Scientist: The site centres on a serine beside a methionine-rich patch of a bacterial protein, D-alanine--poly(phosphoribitol) ligase subunit 2.

The target sequence: MTIETQLISYFKDTLDADVAAGTPLIEQGIIDSMGVMELITFIEQAFGVEFDMDDMTAEKLGTVTAISRLIISKRGEA

The starting antibody Fv: VH: QLQLQESGPGLVKPSETLTLTCTVSGGSISAGHTFWVWIRQPPGKGLEWIGHIFYTRKTFKNPSLKSRVTVSVDTSKNQFSLKLNSVAATDTALYYCARIRHTHGGELSVIWGQGTLVTVSS VL: QSALTQPASVSGSPGQSITISCTGTSSDDVLWRYVSWYQQHPGKAPELMIYKVTNRPSGVSDRFSGSKSGNTASLTISGLQAEDEADYYCSSLTLGTHIVFGGGTKLTVL

Computed backbone of the complex, before any changes:
Amino acid sequence: MTIETQLISYFKDTLDADVAAGTPLIEQGIIDSMGVMELITFIEQAFGVEFDMDDMTAEKLGTVTAISRLIISKRGEA
Amino acid sequence: QLQLQESGPGLVKPSETLTLTCTVSGGSISAGHTFWVWIRQPPGKGLEWIGHIFYTRKTFKNPSLKSRVTVSVDTSKNQFSLKLNSVAATDTALYYCARIRHTHGGELSVIWGQGTLVTVSS
Amino acid sequence: QSALTQPASVSGSPGQSITISCTGTSSDDVLWRYVSWYQQHPGKAPELMIYKVTNRPSGVSDRFSGSKSGNTASLTISGLQAEDEADYYCSSLTLGTHIVFGGGTKLTVL
């Protein structure tokens, strides 16, 4: 199961949101300041990675694809 | 109903560490969807965010203070704390703790403590 | 990093409308979706007046309204009253990680 598939399931299961890998999450209001913090909590627990302030940008968090790339990068550097 | 109260020293010498504690009453520090925040205001000047803790314990700090700031939670005492290392006269300020919470329906609720003045002086 | 610029002071007469601006140095769209406004009377803690640019918390008078255009958020106070004399701060909580405050604006009611 891909990281993107797990993230798409998260949005459906937690927020009742049907998203694709390229859906602009912030621009469509799917995640806001509270939602980002809860998403980060899920990701850290599910994938065993840690996020810092440099990760918290619209470029890195704006789509499922961008989030997946960030997770892969963090796991590859461990 | 929910109240925040800052406590700590009013006077700190330069180069020492400032430790402040915020006691939460009428609610739980473990409540969901909540940010626990430290903000300061130098005399006659504006507000400056210091750092905060999300209810999951993830922390964030003002980049300009980052290396000097530690924020922490003590759930057994229903408190959260600020440590600011290596203080200087420019750290003299009124220090506030605050709670930022999203309520049902997406409303934002912000509750501030009363503030505690900290003077950094020899 | 983004900074929020406010005029140092504004003034108005009772019954009039005034507007306080909050201008950013960044075009970051996320910043401008989450602008809040705080009122602070002397010797008191700040109080939330507006969040998410236009929303009023329960209990805040509808004389207070917010808007934005481009890189500028605005707080408008209609029907100005003596008790509106205070300092006003714009703020943003960007993605839950950054809290930025404007420099503050002193409102004088003449």

Colleague: Every structure and outcome here is computed, with no measurements involved. Numbering runs sequentially along each chain; binder residues carry VH or VL, and the rest are the target's. The serine, S33, hydrogen-bonds to the backbone of VL CDR3, while VH covers M34 and M37 and hydrogen-bonds to E38.

Scientist: In the first trial, does VL Y34E make a better or a worse binder?

Colleague: A better one, by prediction, so it becomes the incumbent. The CDR1 tyrosine rests against D32. Glutamate keeps that contact and hydrogen-bonds to the side chain and backbone of S33, which probably outweighs placing two acids close together.

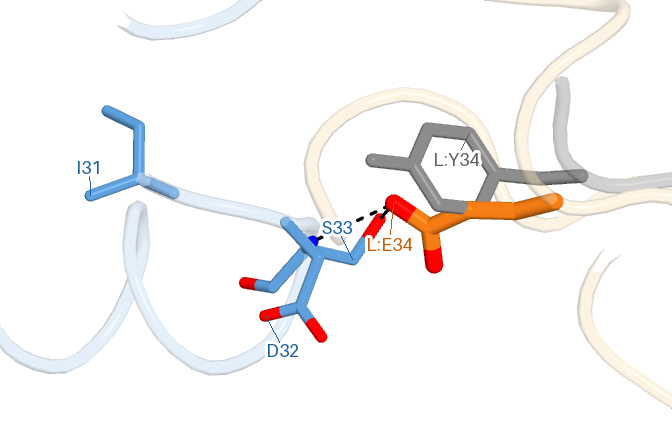
VL Y34E, with the old side chain gray, the new one orange, and target I31, D32 and S33 blue. Each close-up shows one of several predicted models, with close polar atoms joined by dashes; some don't hold up in repeat predictions, and the text doesn't count them.

Scientist: Gain, loss or no change from VH Y55R + VH F60I?

Colleague: A predicted loss. In CDR2, arginine replaces tyrosine's hydrogen bond to E38 with a salt bridge. Phenylalanine spans M37, M53 and M56, whereas isoleucine reaches only M53, so lost hydrophobic cover may be responsible.

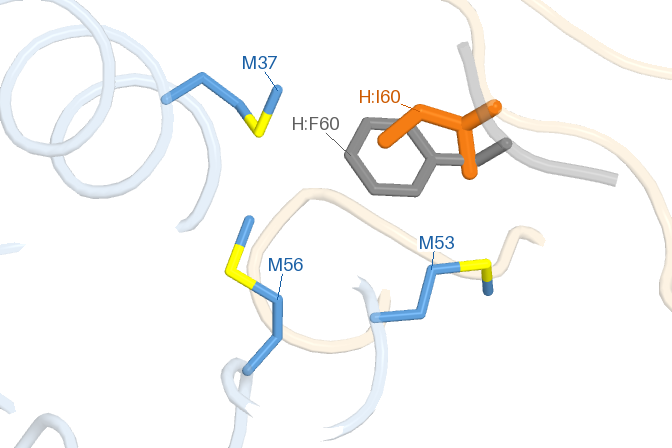
VH F60I beside target M37, M53 and M56.

Scientist: Is VH F35R + VL R33N worth pursuing?

Colleague: No, it is predicted to bind worse. In VH CDR1, arginine hydrogen-bonds to S33 but gives up phenylalanine's contacts with M34 and M37. In VL CDR1, asparagine loses the hydrogen bonds to the backbone of I26 and E27. Either could hurt.

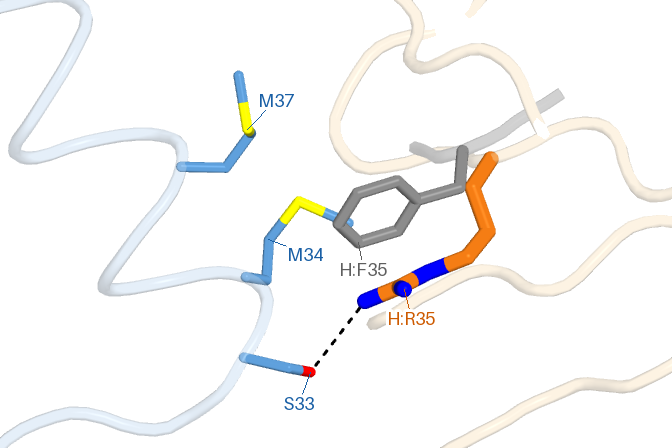
VH F35R with target S33, M34 and M37.

Scientist: Would you call VH F35S + VH Y55W a gain or a loss?

Colleague: Seemingly a wash, as modelled. Serine only grazes M34, while tryptophan drops the E38 hydrogen bond but lies across M34, M37 and E38. The new ring may compensate for the missing phenylalanine. The incumbent stays.

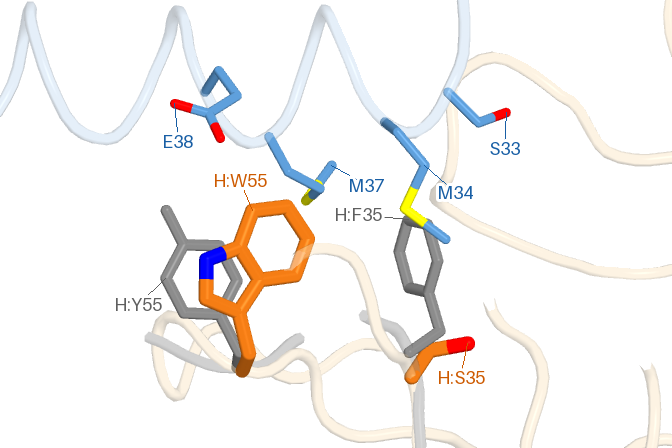
VH F35S + VH Y55W near target S33, M34, M37 and E38.

Scientist: Does VH F60L leave the binder better or worse?

Colleague: Worse, in the prediction. Leucine retains M37 and M53 but misses M56. As with isoleucine, a smaller hydrophobic side chain seems unable to span these methionines, whose flexible, sulfur-bearing chains settle well against aromatic rings.

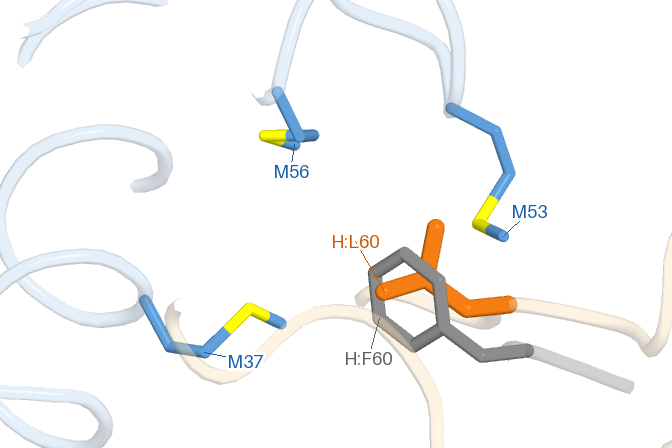
VH F60L with target M37, M53 and M56.

Scientist: Gain, loss or no change from VH K61Y + VH H102S?

Colleague: No predicted change. In CDR2, lysine and tyrosine alike only skim M53. In CDR3, serine maintains histidine's contact with M34.

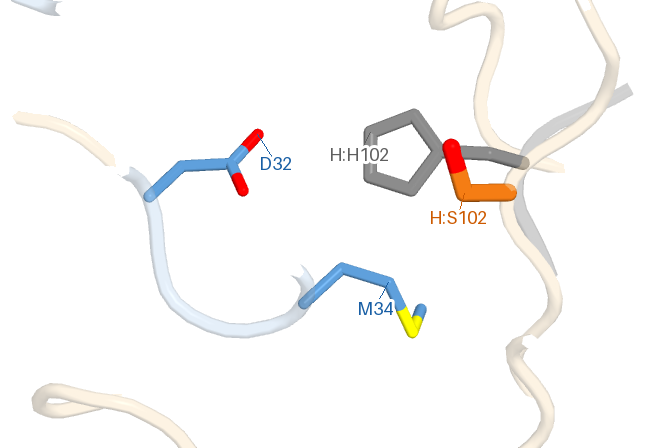
VH H102S near target D32 and M34.

Scientist: Is VH H33N + VL G96L worth taking further?

Colleague: No, its computed binding is far worse. In VH CDR1, asparagine trades an E38 hydrogen bond for contact with M34, and VH Y55 loses its E38 bond too. Leucine meets V36, but both it and VL L95 lose their backbone bonds to S33. The loop may need glycine's flexibility, though this trial cannot separate the mutations.

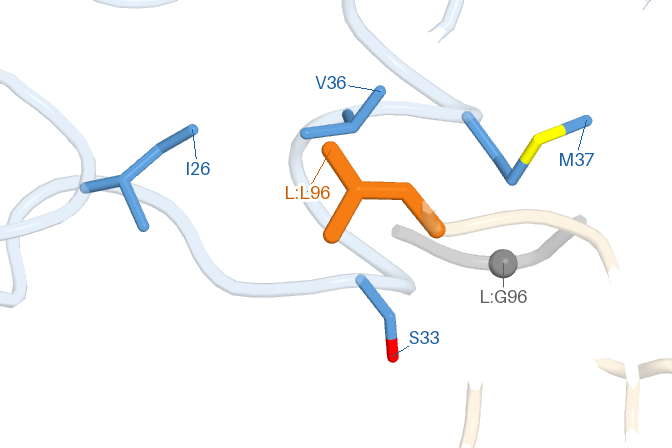
VL G96L among target I26, S33, V36 and M37.

Scientist: Is VH H33G + VL R33N a gain or a loss, in your view?

Colleague: Seemingly neither, by prediction. Glycine forfeits the E38 hydrogen bond, and asparagine lets go of I26 and E27, so those contacts appear dispensable. That casts suspicion on VH F35R and VL G96L in the earlier pairs.

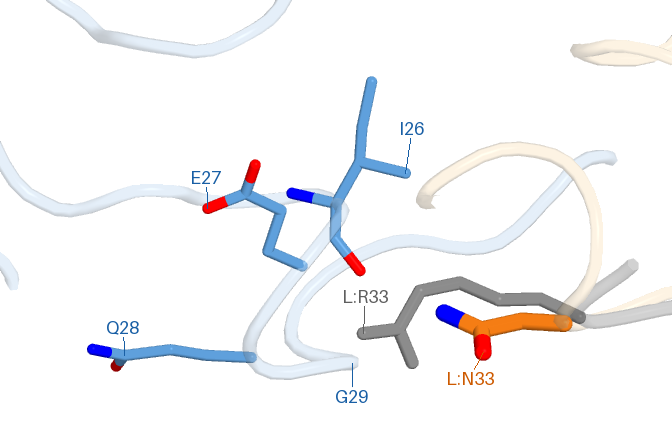
VL R33N with target I26, E27, Q28 and G29.

Scientist: Does VL L93N make a better or a worse binder?

Colleague: Neither; predicted binding stays comparable. Leucine sits against S33 and bonds to it through the backbone, while asparagine hardly reaches it. The contacts don't explain why this costs so little.

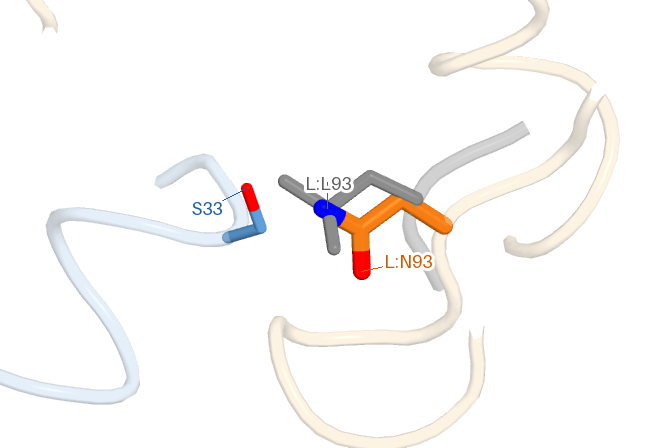
VL L93N beside target S33.

Scientist: Gain, loss or no change from VH H102R?

Colleague: No change, as computed. Arginine keeps the M34 contact and adds a salt bridge to D32, while VL L95 slips off I26. Pairing charges costs them their surrounding water, which may cancel the benefit.

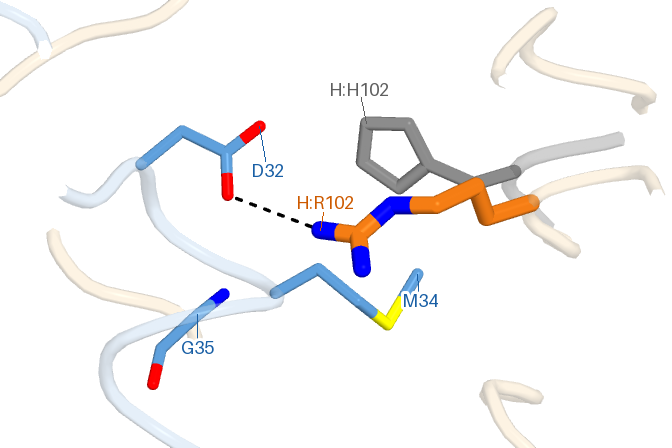
VH H102R near target D32, M34 and G35.

Scientist: Is VH F35G worth pursuing?

Colleague: No, it is expected to bind worse. Removing the ring removes its contacts with M34 and M37, and VH Y55 loses its E38 bond. This supports the idea that the patch needs cover, which tryptophan may supply in the VH F35S + VH Y55W variant.

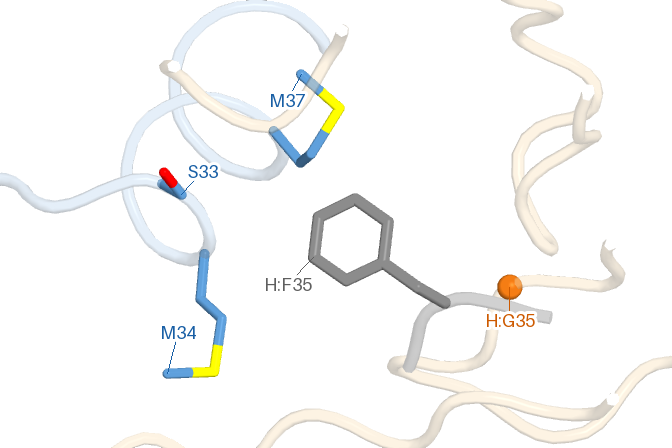
VH F35G with target S33, M34 and M37.

Scientist: Would you call VH G32R + VH H102G a gain or a loss?

Colleague: A predicted gain, so both join VL Y34E in the incumbent. VH position 32 makes no lasting contact before or after, and VH G102 largely releases M34. However, nearby VH H104 now nestles against L15 and I31 and hydrogen-bonds to the D32 backbone. Glycine may let CDR3 bend as histidine, serine and arginine do not, but neither mutation is tested alone.

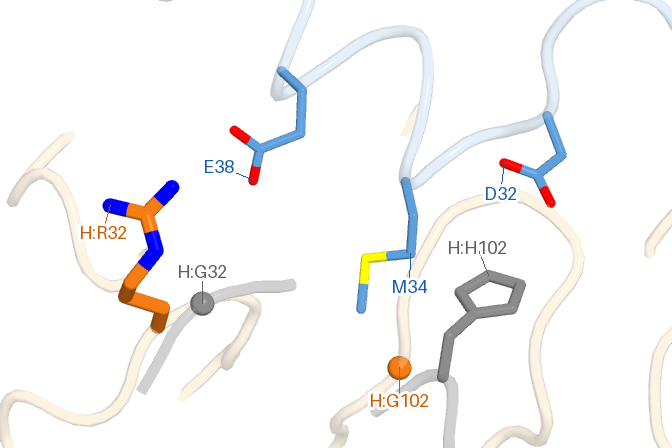
VH G32R + VH H102G with target D32, M34 and E38.

Scientist: Better or worse with VH F54Y + VL R33L?

Colleague: Better, as modelled, and both are carried forward. In VH CDR2, tyrosine keeps the ring against M37 and adds a hydrogen bond to E38. Leucine exchanges arginine's bond to the E27 backbone for nonpolar contact with I26. Both suit their surroundings, so either could contribute.

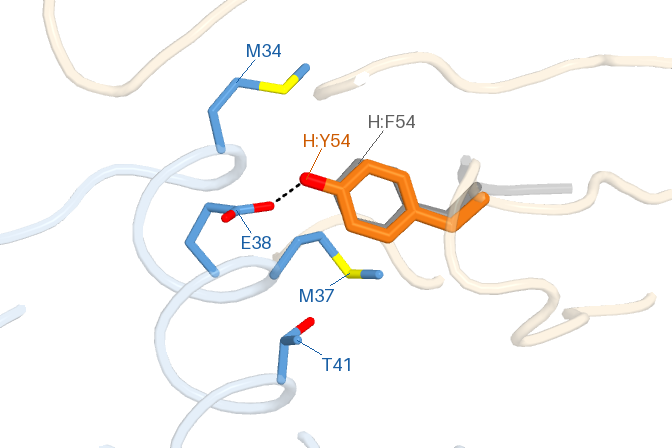
VH F54Y near target M34, M37, E38 and T41.

Scientist: Gain, loss or no change from VH I100P?

Colleague: A large predicted loss. Isoleucine merely brushes M34, and proline has no stable contact. Yet VH F35 loses M37, VH Y54 its E38 bond, and VH K58 its contact with I40. Proline restricts the backbone and may distort the base of CDR3, shifting its neighbours.

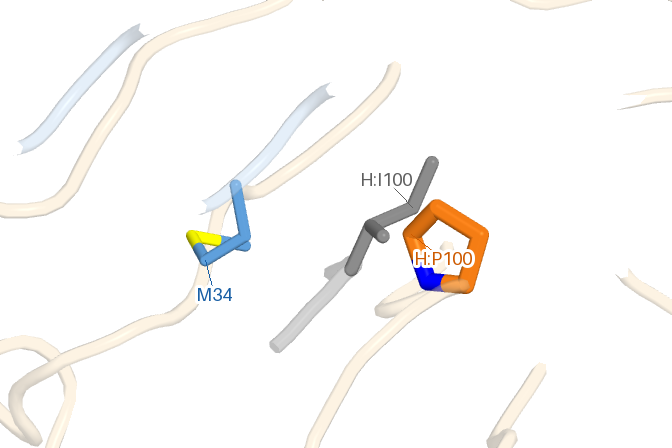
VH I100P near target M34.

Scientist: Is VH Y55G + VL L33W worth pursuing?

Colleague: Not for binding, which is predicted to be unchanged. Neither new residue engages the target, so their contacts with E38 and I26 disappear, as does the VH Y54 bond to E38. The contacts leave this tolerance unexplained.

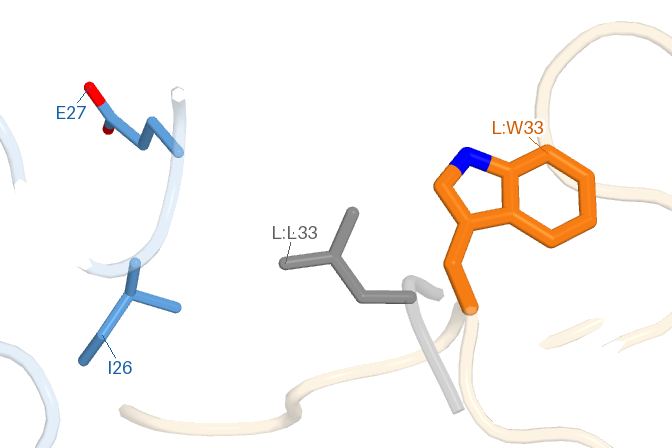
VL L33W with target I26 and E27.

Scientist: Which variant ranks highest overall?

Colleague: The incumbent, VH G32R + VH F54Y + VH H102G + VL R33L + VL Y34E. It is predicted to bind far better than the start, with a confidently modelled interface.

Its sequence: VH: QLQLQESGPGLVKPSETLTLTCTVSGGSISARHTFWVWIRQPPGKGLEWIGHIYYTRKTFKNPSLKSRVTVSVDTSKNQFSLKLNSVAATDTALYYCARIRGTHGGELSVIWGQGTLVTVSS VL: QSALTQPASVSGSPGQSITISCTGTSSDDVLWLEVSWYQQHPGKAPELMIYKVTNRPSGVSDRFSGSKSGNTASLTISGLQAEDEADYYCSSLTLGTHIVFGGGTKLTVL

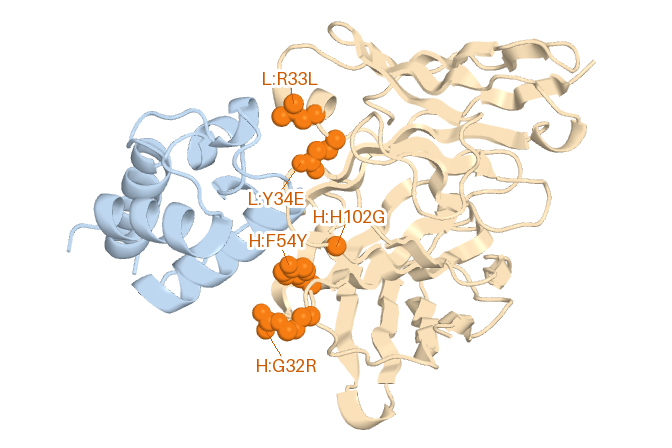
The final complex, target pale blue and binder pale orange, with side chains that differ from the start as orange spheres.

Scientist: So what does this target want from a binder?

Colleague: The predictions favor hydrogen bonds around S33, from VL E34 and the VL CDR3 backbone, and aromatic cover over the methionines, from VH F35 and VH F60. They also favor VH G102 paired with VH R32, a combination that brings VH H104 against L15, I31 and D32. At the edges, the preferred design offers E38 a hydroxyl from VH Y54, I26 a nonpolar partner in VL L33, and E44 a positive charge from VH K58.

They argue against shrinking the rings over the methionines without replacement cover, against proline at VH 100, and probably against bulk at VL 96. An added salt bridge alone does not guarantee better predicted binding.